# Substitutions in an antibody Fv against a helix-turn-helix regulator

The target is a helix-turn-helix transcriptional regulator from the Klebsiella/Raoultella group.

Target sequence: MLVLPASRIPGVACIIIPEPFFSGSALMAVFNVKPAENAVAELLVRGMTPAECALHLDVSITTIRTHLSALYRKTHTRNQSELLLIIRAIHG

Starting Fv, numbered sequentially along each chain: VH: QVQLVQSGAEVKKPGSSVKVSCKASGYSVYRYRTHWVRQAPGQGLEWIGWIYLYLGEIEYNEKFKGKATITADESTNTAYMELSSLRSEDTAVYYCARISKRTGDNYWGQGTLVTVSS VL: DIQMTQSPSTLSASVGDRVTITCRSSQSLVDDDGDNLLEWYQQKPGKAPKLLIYKASNLASGVPARFSGSGSGTEFTLTISSLQPDDFATYYCFQQQHLPLTFGQGTKVEVK

Predicted starting complex, target first:
């Protein structure tokens, strides 16, 4: 949960933004990812490995790697660590 | 406890359509594949297709494309299969099922008999 | 489409017998993870199929230990080590590796 002071808004002490501020909608809107790709991104943010994502989504590891490849391409990242940094940067 | 409850038996005339419902409880229909399988009287099992909302997947056996339309409604936690342009050979029991590929999770509805006769 | 051929189509057996049912697929059922995506189901008249075995050899929850599955690639076997009265039913193999998903034609196990 991100709490911001709202001193510029009369009568409002703070603005509460749920954490992570990143959502599937934001990632899809900014980078035009598909629902399956977004599902993988959300699980990675929760700290799952690709193997854990495969089990959770009931798909093969190759399917997860295909989604990861699409995510890396669409976000211009080279690996999972960079992807997570981009996701964090979107939350700003 | 996981359970799938299907709508009741239907008797239909050739050329009409039917929509079979499959209400899930104990889990969200959004999160898991819901399969549809048919069994004509005295015959084996045939896979029709699945829907998996979480990944935005809908898959059909080519044999049933144009015949079956699979949908699901997360708000009512219900999957549906509609059969169009019914013919006598569409007479069968239709099952919905949650079938995992990788774990032993496997749950079936009780089946819905659709009878197509003049 | 993957052809799934079971043998025999019908089997007459007595309580206590060892029963073996074979399922052959026209293509390998091994996925990218090395798992054989083949299942065995039991079905009794008027009831939905019941899962016995998944991934070729894993016993489903609540299924008696007399049931076992073996095989890999294109040939698979369901074995009932000592047939019980509750085991007279029709058995189906089912593959999940290739679309469309397909069942074998079934094997009816009936009393001798």
């Amino acid at each position: 949960m991100l709490v911001l002071p709202a001193s510029r808004i009369p009568g409002v002490a703070c603005i509460i933004i749920p954490e992570p501020f990143f959502s599937g909608s934001a990632l899809m809107a900014v980078f035009n990812v598909k629902p399956a790709e977004n599902a993988v991104a959300e699980l990675l943010v929760r700290g799952m490995t690709p193997a854990e994502c495969a089990l959770h989504l009931d798909v093969s590891i190759t399917t997860i790697r295909t989604h990861l490849s699409a995510l890396y391409r669409k976000t211009h990242t080279r690996n999972q660590s960079e992807l997570l940094l981009i996701i964090r940067a979107i939350h700003g | 406890q996981v359970q799938l409850v299907q709508s009741g038996a239907e008797v239909k005339k050739p050329g009409s359509s039917v929509k079979v419902s499959c209400k899930a409880s104990g889990y969200s229909v959004y999160r898991y594949r819901t399969h549809w399988v048919r069994q004509a009287p005295g015959q084996g099992l045939e896979w029709i297709g699945w829907i998996y909302l979480y990944l935005g997947e809908i898959e059909y056996n080519e044999k049933f494309k144009g015949k079956a339309t699979i949908t699901a409604d997360e708000s009512t936690n219900t999957a549906y299969m509609e059969l169009s342009s019914l013919r006598s050979e569409d007479t069968a029991v239709y099952y919905c099922a949650r079938i995992s590929k990788r774990t032993g999770d496997n749950y079936w509805g009780q089946g819905t008999l659709v009878t197509v006769s003049s | 489409d993957i052809q799934m051929t079971q043998s025999p189509s019908t089997l007459s057996a007595s309580v206590g017998d060892r029963v073996t049912i074979t399922c052959r697929s026209s293509q390998s059922l091994v996925d990218d993870d090395g798992d054989n995506l083949l299942e065995w189901y039991q079905q009794k008249p008027g009831k939905a199929p019941k899962l016995l075995i998944y991934k070729a050899s894993n016993l489903a929850s609540g299924v008696p230990a007399r049931f076992s599955g073996s095989g890999s690639g294109t040939e698979f076997t369901l074995t009932i080590s000592s047939l019980q009265p509750d085991d007279f039913a029709t058995y189906y193999c089912f593959q999940q590796q290739h679309l469309p998903l397909t069942f074998g034609q079934g094997t009816k196990v009936e009393v001798k």

All structures and effects on binding here are computed from a model's assessment of the interface, not measured.

## The heavy loops around target Glu42 and Asp58

The first variant combines heavy R31N/Y54W with light D32E. Initially, heavy Arg31 hydrogen-bonds to target His56, heavy Tyr54 lies against target Ala39 and Leu57, and light Asp32 hydrogen-bonds to target Thr62. Predicted affinity is about unchanged, so the starting design remains the template, the best design so far. The tryptophan also reaches target Leu43 and His56, perhaps offsetting the hydrogen bonds lost at the other positions.

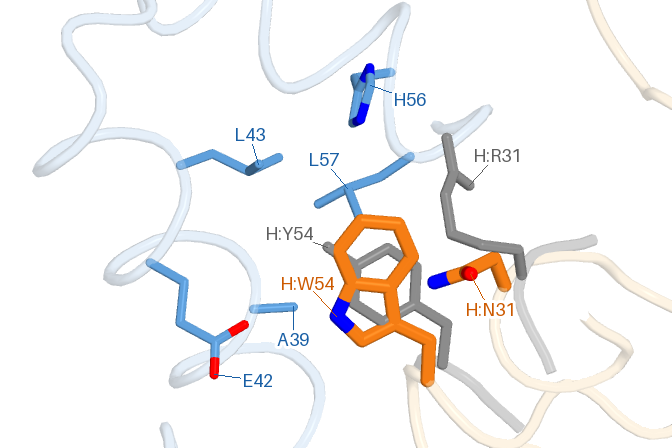
Heavy Y54W/R31N near target Ala39, Leu43, His56 and Leu57, with old side chains gray, new ones orange and target residues blue. Dashes in these pictures mark polar contacts in a single prediction; a bond that most other predictions lack is treated as absent in the text.

Next comes heavy S28N/Y54R/R102Y. Heavy Ser28 has no stable contact, Tyr54 sits as before, and Arg102 runs along target Asp58 to Ser60. Predicted affinity rises, and this becomes the template. Heavy Arg54 forms a salt bridge with target Glu42 and a hydrogen bond with target His56, despite the like charge of target Arg46 nearby. Heavy Tyr102 keeps the backbone bond to target Asp58 and covers that loop, while heavy Arg31 releases target His56. The new charge pair plausibly helps, but no substitution is isolated.

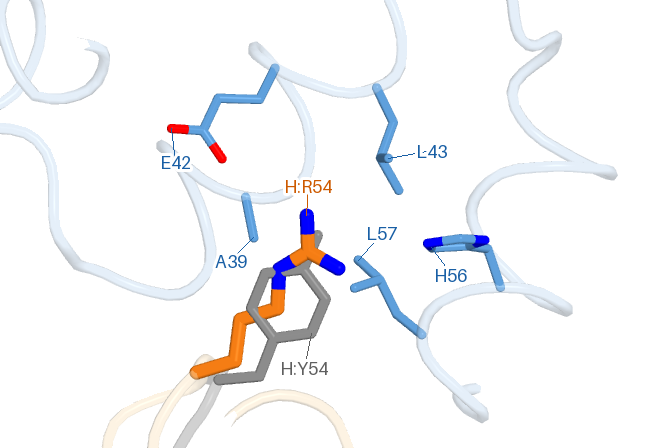
Heavy Y54R beside target Glu42, His56 and Leu57.

Heavy R33H/R54V with light D33T replaces the arginines paired with target Asp58 and Glu42, plus an aspartate that hydrogen-bonds to target Ile61 and Thr62. The variant is expected to be a much weaker binder. Histidine and valine only graze the target, and threonine merely rests against target Ile61. Losing both salt bridges and the light-chain hydrogen bonds is the likely cause.

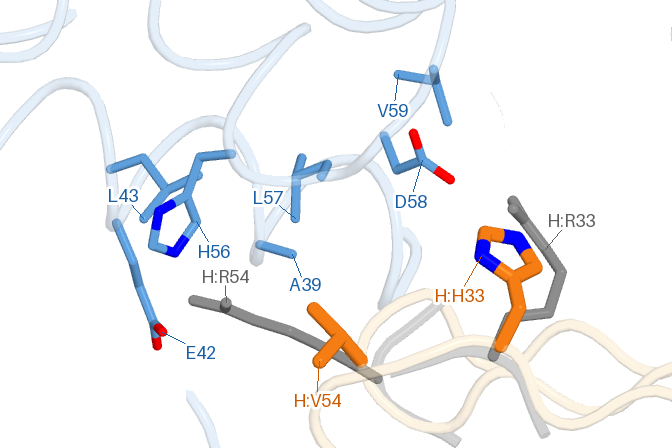
Heavy R54V/R33H with target Glu42, Leu57 and Asp58.

Heavy R54K/G56T/T103Y changes the partner of target Glu42, a glycine brushing target Pro35, and a threonine brushing target Leu55 and Asp58. Predicted affinity falls. Heavy Thr56 and Tyr103 both add packing, but Lys54 loses the bonds to target Glu42 and His56 while staying near target Arg46. Positive charge alone may not replace arginine's reach and branched hydrogen-bonding group.

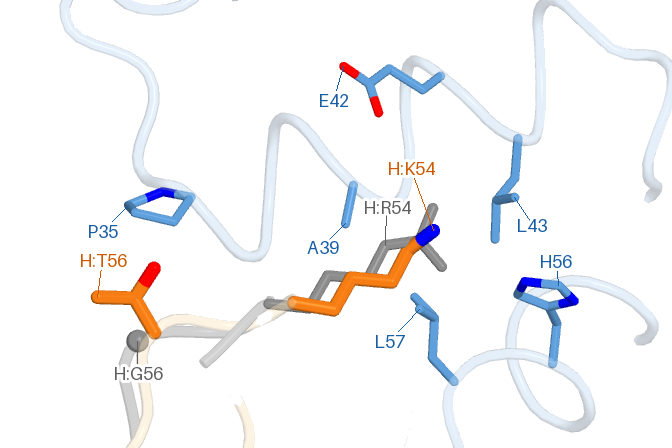
Heavy R54K/G56T near target Pro35, Glu42 and His56.

In heavy R31G/Y102D, the arginine has no lasting contact and the tyrosine covers target Asp58 to Ser60. Predicted affinity falls sharply. The complex cannot be placed reliably, so the new contacts are unknown, though an acid beside target Asp58 could be repelled.

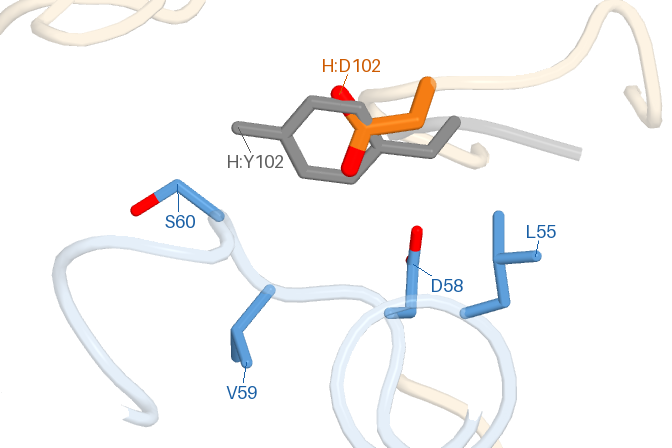
Heavy Y102D with target Asp58, Val59 and Ser60.

Heavy R33K/Y52K alters the salt-bridge partner of target Asp58 and a tyrosine bonded to the backbone of target Leu57. A weaker binder is expected. Neither lysine holds a steady contact, suggesting that these sites depend on side-chain geometry.

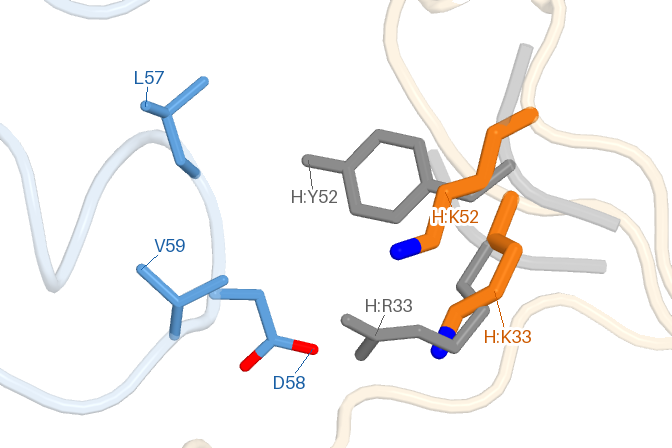
Heavy R33K/Y52K beside target Leu57, Asp58 and Val59.

Heavy R54N/Y102P exchanges the arginine at target Glu42 and the ring over target Asp58 to Ser60. Predicted affinity drops steeply, and no dependable binding arrangement emerges. Asparagine is probably too short to reach target Glu42, and proline has neither an aromatic ring nor a backbone NH.

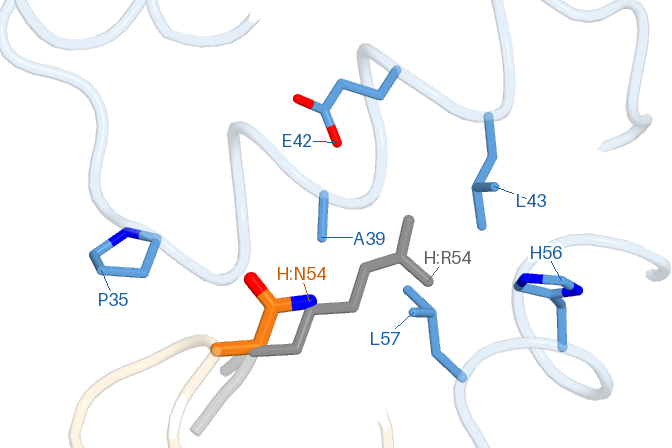
Heavy R54N, laid onto the template's pose, near target Glu42, His56 and Leu57.

## Heavy CDR3 and its neighbors along target Leu55 to Thr62

Heavy T103R comes with light D32E. The threonine only skims target Leu55 and Asp58, and the aspartate rests against target Thr62. This variant is expected to be a stronger binder, and both substitutions enter the template. Heavy Arg103 hydrogen-bonds to the backbone of target Leu55 and His56, while light Glu32 keeps the existing contact. Arginine suits the exposed carbonyls at a helix end, making it the likelier contributor, although it is not tested alone.

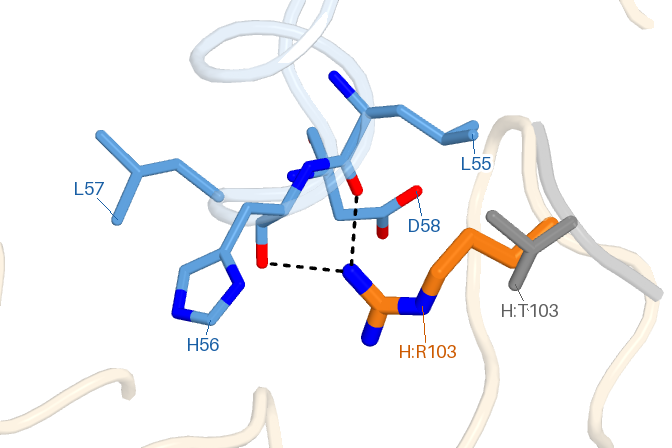
Heavy T103R with target Leu55, His56 and Asp58.

Heavy R54W/K101R/Y102W replaces the partner of target Glu42 and both residues whose backbones bond to target Asp58. Predicted affinity falls a long way. Those backbone bonds survive, but heavy Trp54 trades its polar bonds for packing, and light Asp33 loses part of its hold. These losses may outweigh a new salt bridge from heavy Arg31 to target Glu42.

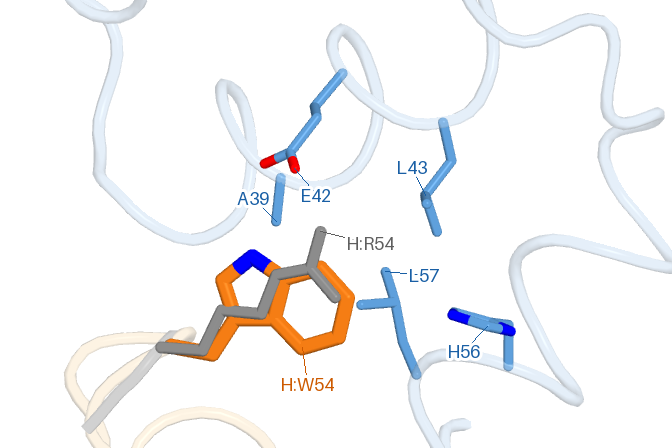
Heavy R54W among target Ala39, Glu42, Leu43, His56 and Leu57.

Heavy I99K/K101P/Y102E centers on target Asp58, which the isoleucine grazes and the other two bind through their backbones. The expected result is a far weaker binder. Heavy Pro101 loses its backbone bond, and Glu102 keeps its own but gives up target Ser60. The missing NH and an acid facing an acid are both plausible causes.

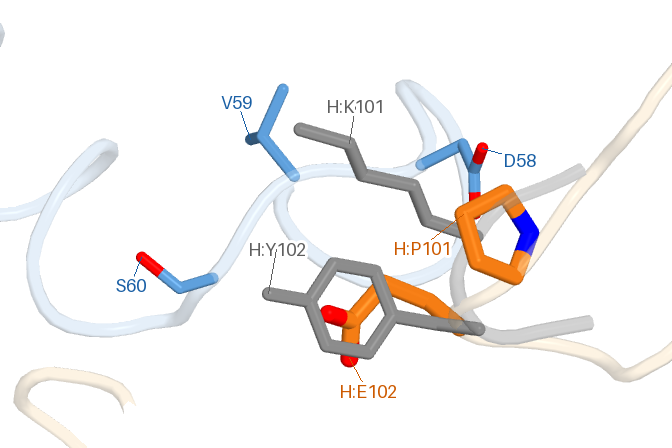
Heavy Y102E/K101P beside target Asp58, Val59 and Ser60.

Pairing heavy Y102E with light D33A changes the ring over target Asp58 to Ser60 and the carboxylate at target Ile61 and Thr62. Predicted affinity again plunges. With no trustworthy placement of the complex, repulsion from target Asp58 and lost hydrogen bonds remain conjecture.

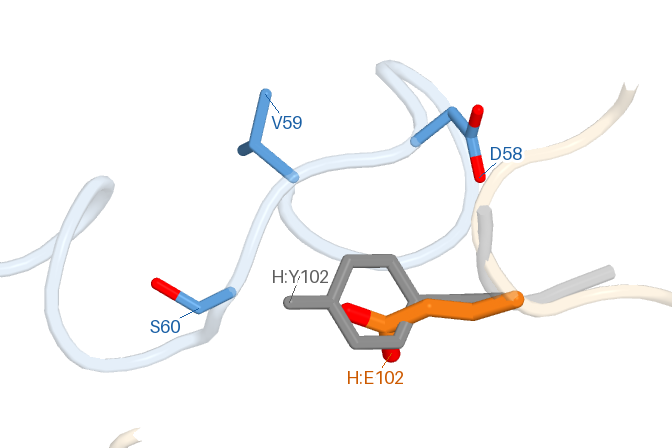
Heavy Y102E, laid onto the template's pose, with target Asp58, Val59 and Ser60.

Heavy S100G with light D33N changes a serine that scarcely meets target Asp58, along with that same carboxylate. Predicted affinity falls. The glycine contact stays marginal, while light Asn33 loses the hydrogen bonds and only brushes target Ser60 and Ile61. Target Ile61 begins a helix, where free backbone NH groups probably favor a negative charge over a neutral amide.

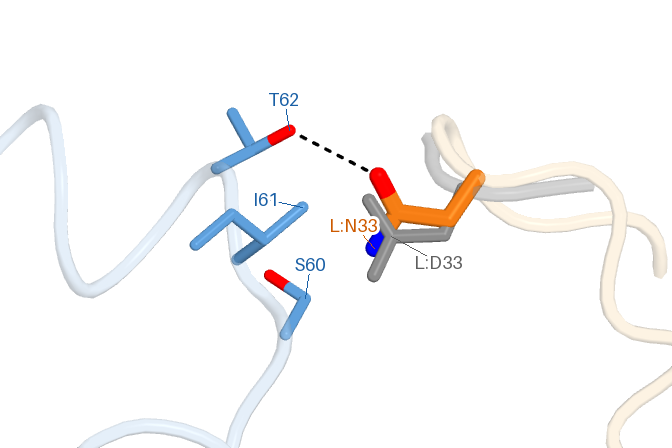
Light D33N near target Ser60, Ile61 and Thr62, with the template laid onto the variant's pose.

Heavy R54N/G56D/K101L involves the salt bridge to target Glu42, a faint contact with target Pro35 and a backbone bond to target Asp58. It is expected to bind more weakly. Heavy Leu101 preserves the backbone bond and Asp56 meets target Pro35, but Asn54 hardly reaches the target, which points to the missing arginine.

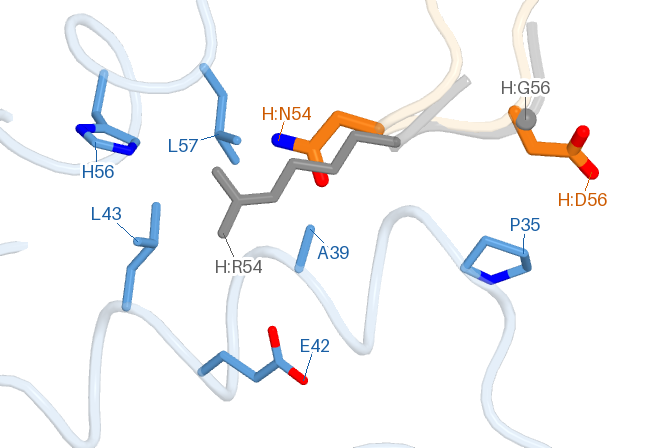
Heavy R54N/G56D with target Pro35, Ala39, Glu42 and Leu57.

Heavy R54N/S100P/Y102T replaces that arginine again, together with the serine near target Asp58 and the ring over its loop. The fall in predicted affinity is large. Heavy Thr102 adds a hydrogen bond to target Asp58 but loses the ring's packing, and the bridge to target Glu42 disappears. Both losses probably matter, and proline may also strain the loop.

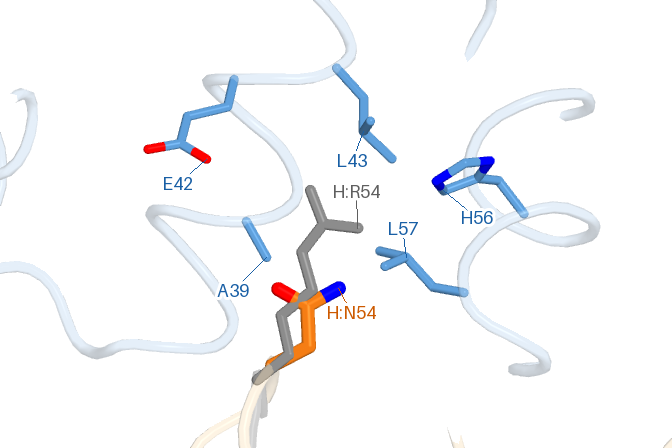
Heavy R54N facing target Ala39, Glu42, His56 and Leu57.

## The CDR1 loops and the rim of the interface

Heavy R31N/N106S changes two residues with no persistent target contact in the template. Predicted affinity rises, and the variant becomes the template. Neither new residue engages the target steadily, so the contacts do not explain the gain.

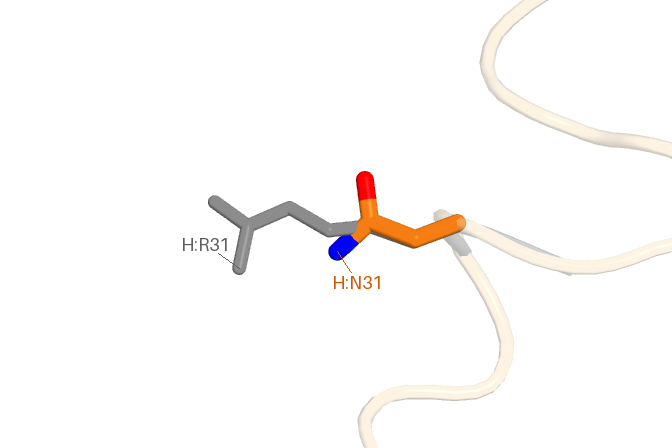
Heavy R31N, with no target residue close enough to draw.

Heavy R33Y with light D33P replaces the arginine paired with target Asp58 and the aspartate bonded to target Ile61 and Thr62. A weaker binder is predicted. The tyrosine makes only glancing contact, and the proline lies against target Ser60 and Ile61 without hydrogen bonds. Packing apparently cannot stand in for these polar interactions.

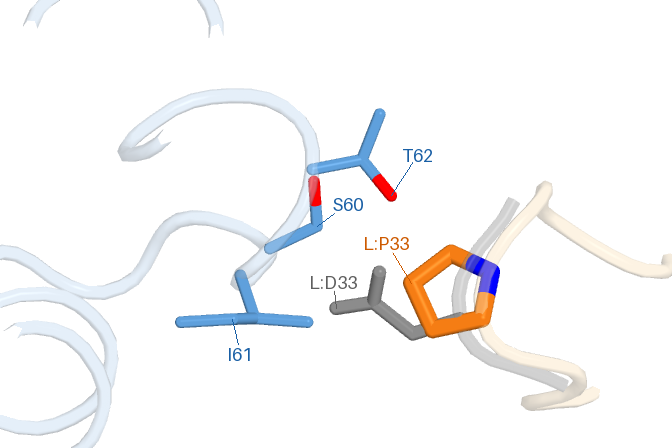
Light D33P beside target Ser60, Ile61 and Thr62.

Heavy K101S with light D33S changes a residue whose backbone binds target Asp58, and again the aspartate at target Ile61 and Thr62. Predicted affinity declines. The backbone bond persists, but light Ser33 only skims target Ile61, so the lost carboxylate is the likelier reason.

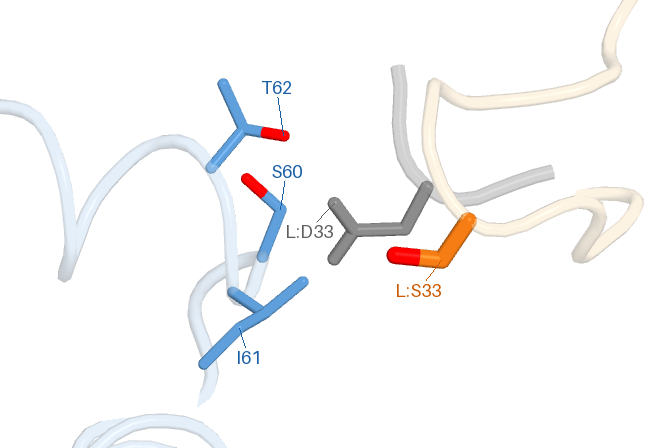
Light D33S with target Ser60, Ile61 and Thr62.

## The whole interface

The best design carries heavy S28N/R31N/Y54R/R102Y/T103R/N106S and light D32E. It is expected to be a much stronger binder than the start, and its interface is modelled with confidence.

Final sequence: VH: QVQLVQSGAEVKKPGSSVKVSCKASGYNVYNYRTHWVRQAPGQGLEWIGWIYLRLGEIEYNEKFKGKATITADESTNTAYMELSSLRSEDTAVYYCARISKYRGDSYWGQGTLVTVSS VL: DIQMTQSPSTLSASVGDRVTITCRSSQSLVDEDGDNLLEWYQQKPGKAPKLLIYKASNLASGVPARFSGSGSGTEFTLTISSLQPDDFATYYCFQQQHLPLTFGQGTKVEVK

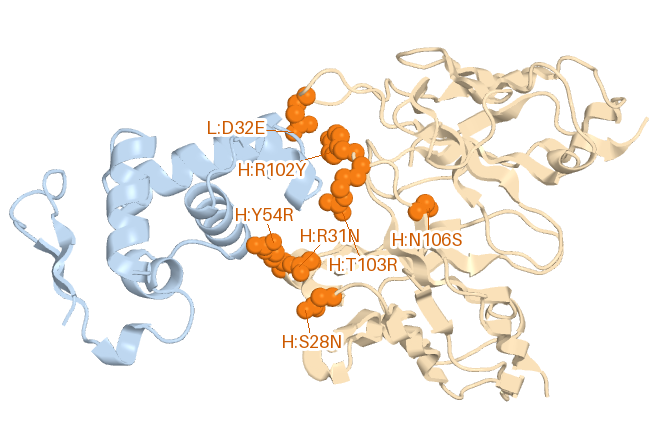
The final complex, with the target pale blue, the binder pale orange and side chains that differ from the start as orange spheres.

The predictions favor arginines at heavy 33 and 54, paired with target Asp58 and Glu42, and another at heavy 103 for the backbone of target Leu55 and His56. They also favor tyrosine at heavy 102 across target Asp58 to Ser60, and aspartate at light 33 where target Ile61 begins a helix. Heavy 101 binds through its backbone, a bond that every tested residue except proline keeps. Heavy Tyr52 and Leu55 support the interface at target Leu57, as does light Glu32 at target Ser60 and Thr62.

Because the substitutions always come in groups, these individual preferences are inferences. With that caveat, the predictions argue against acids at heavy 102, prolines in heavy 100 to 102, neutral residues at light 33, and replacing heavy Arg33 or Arg54, even with lysine.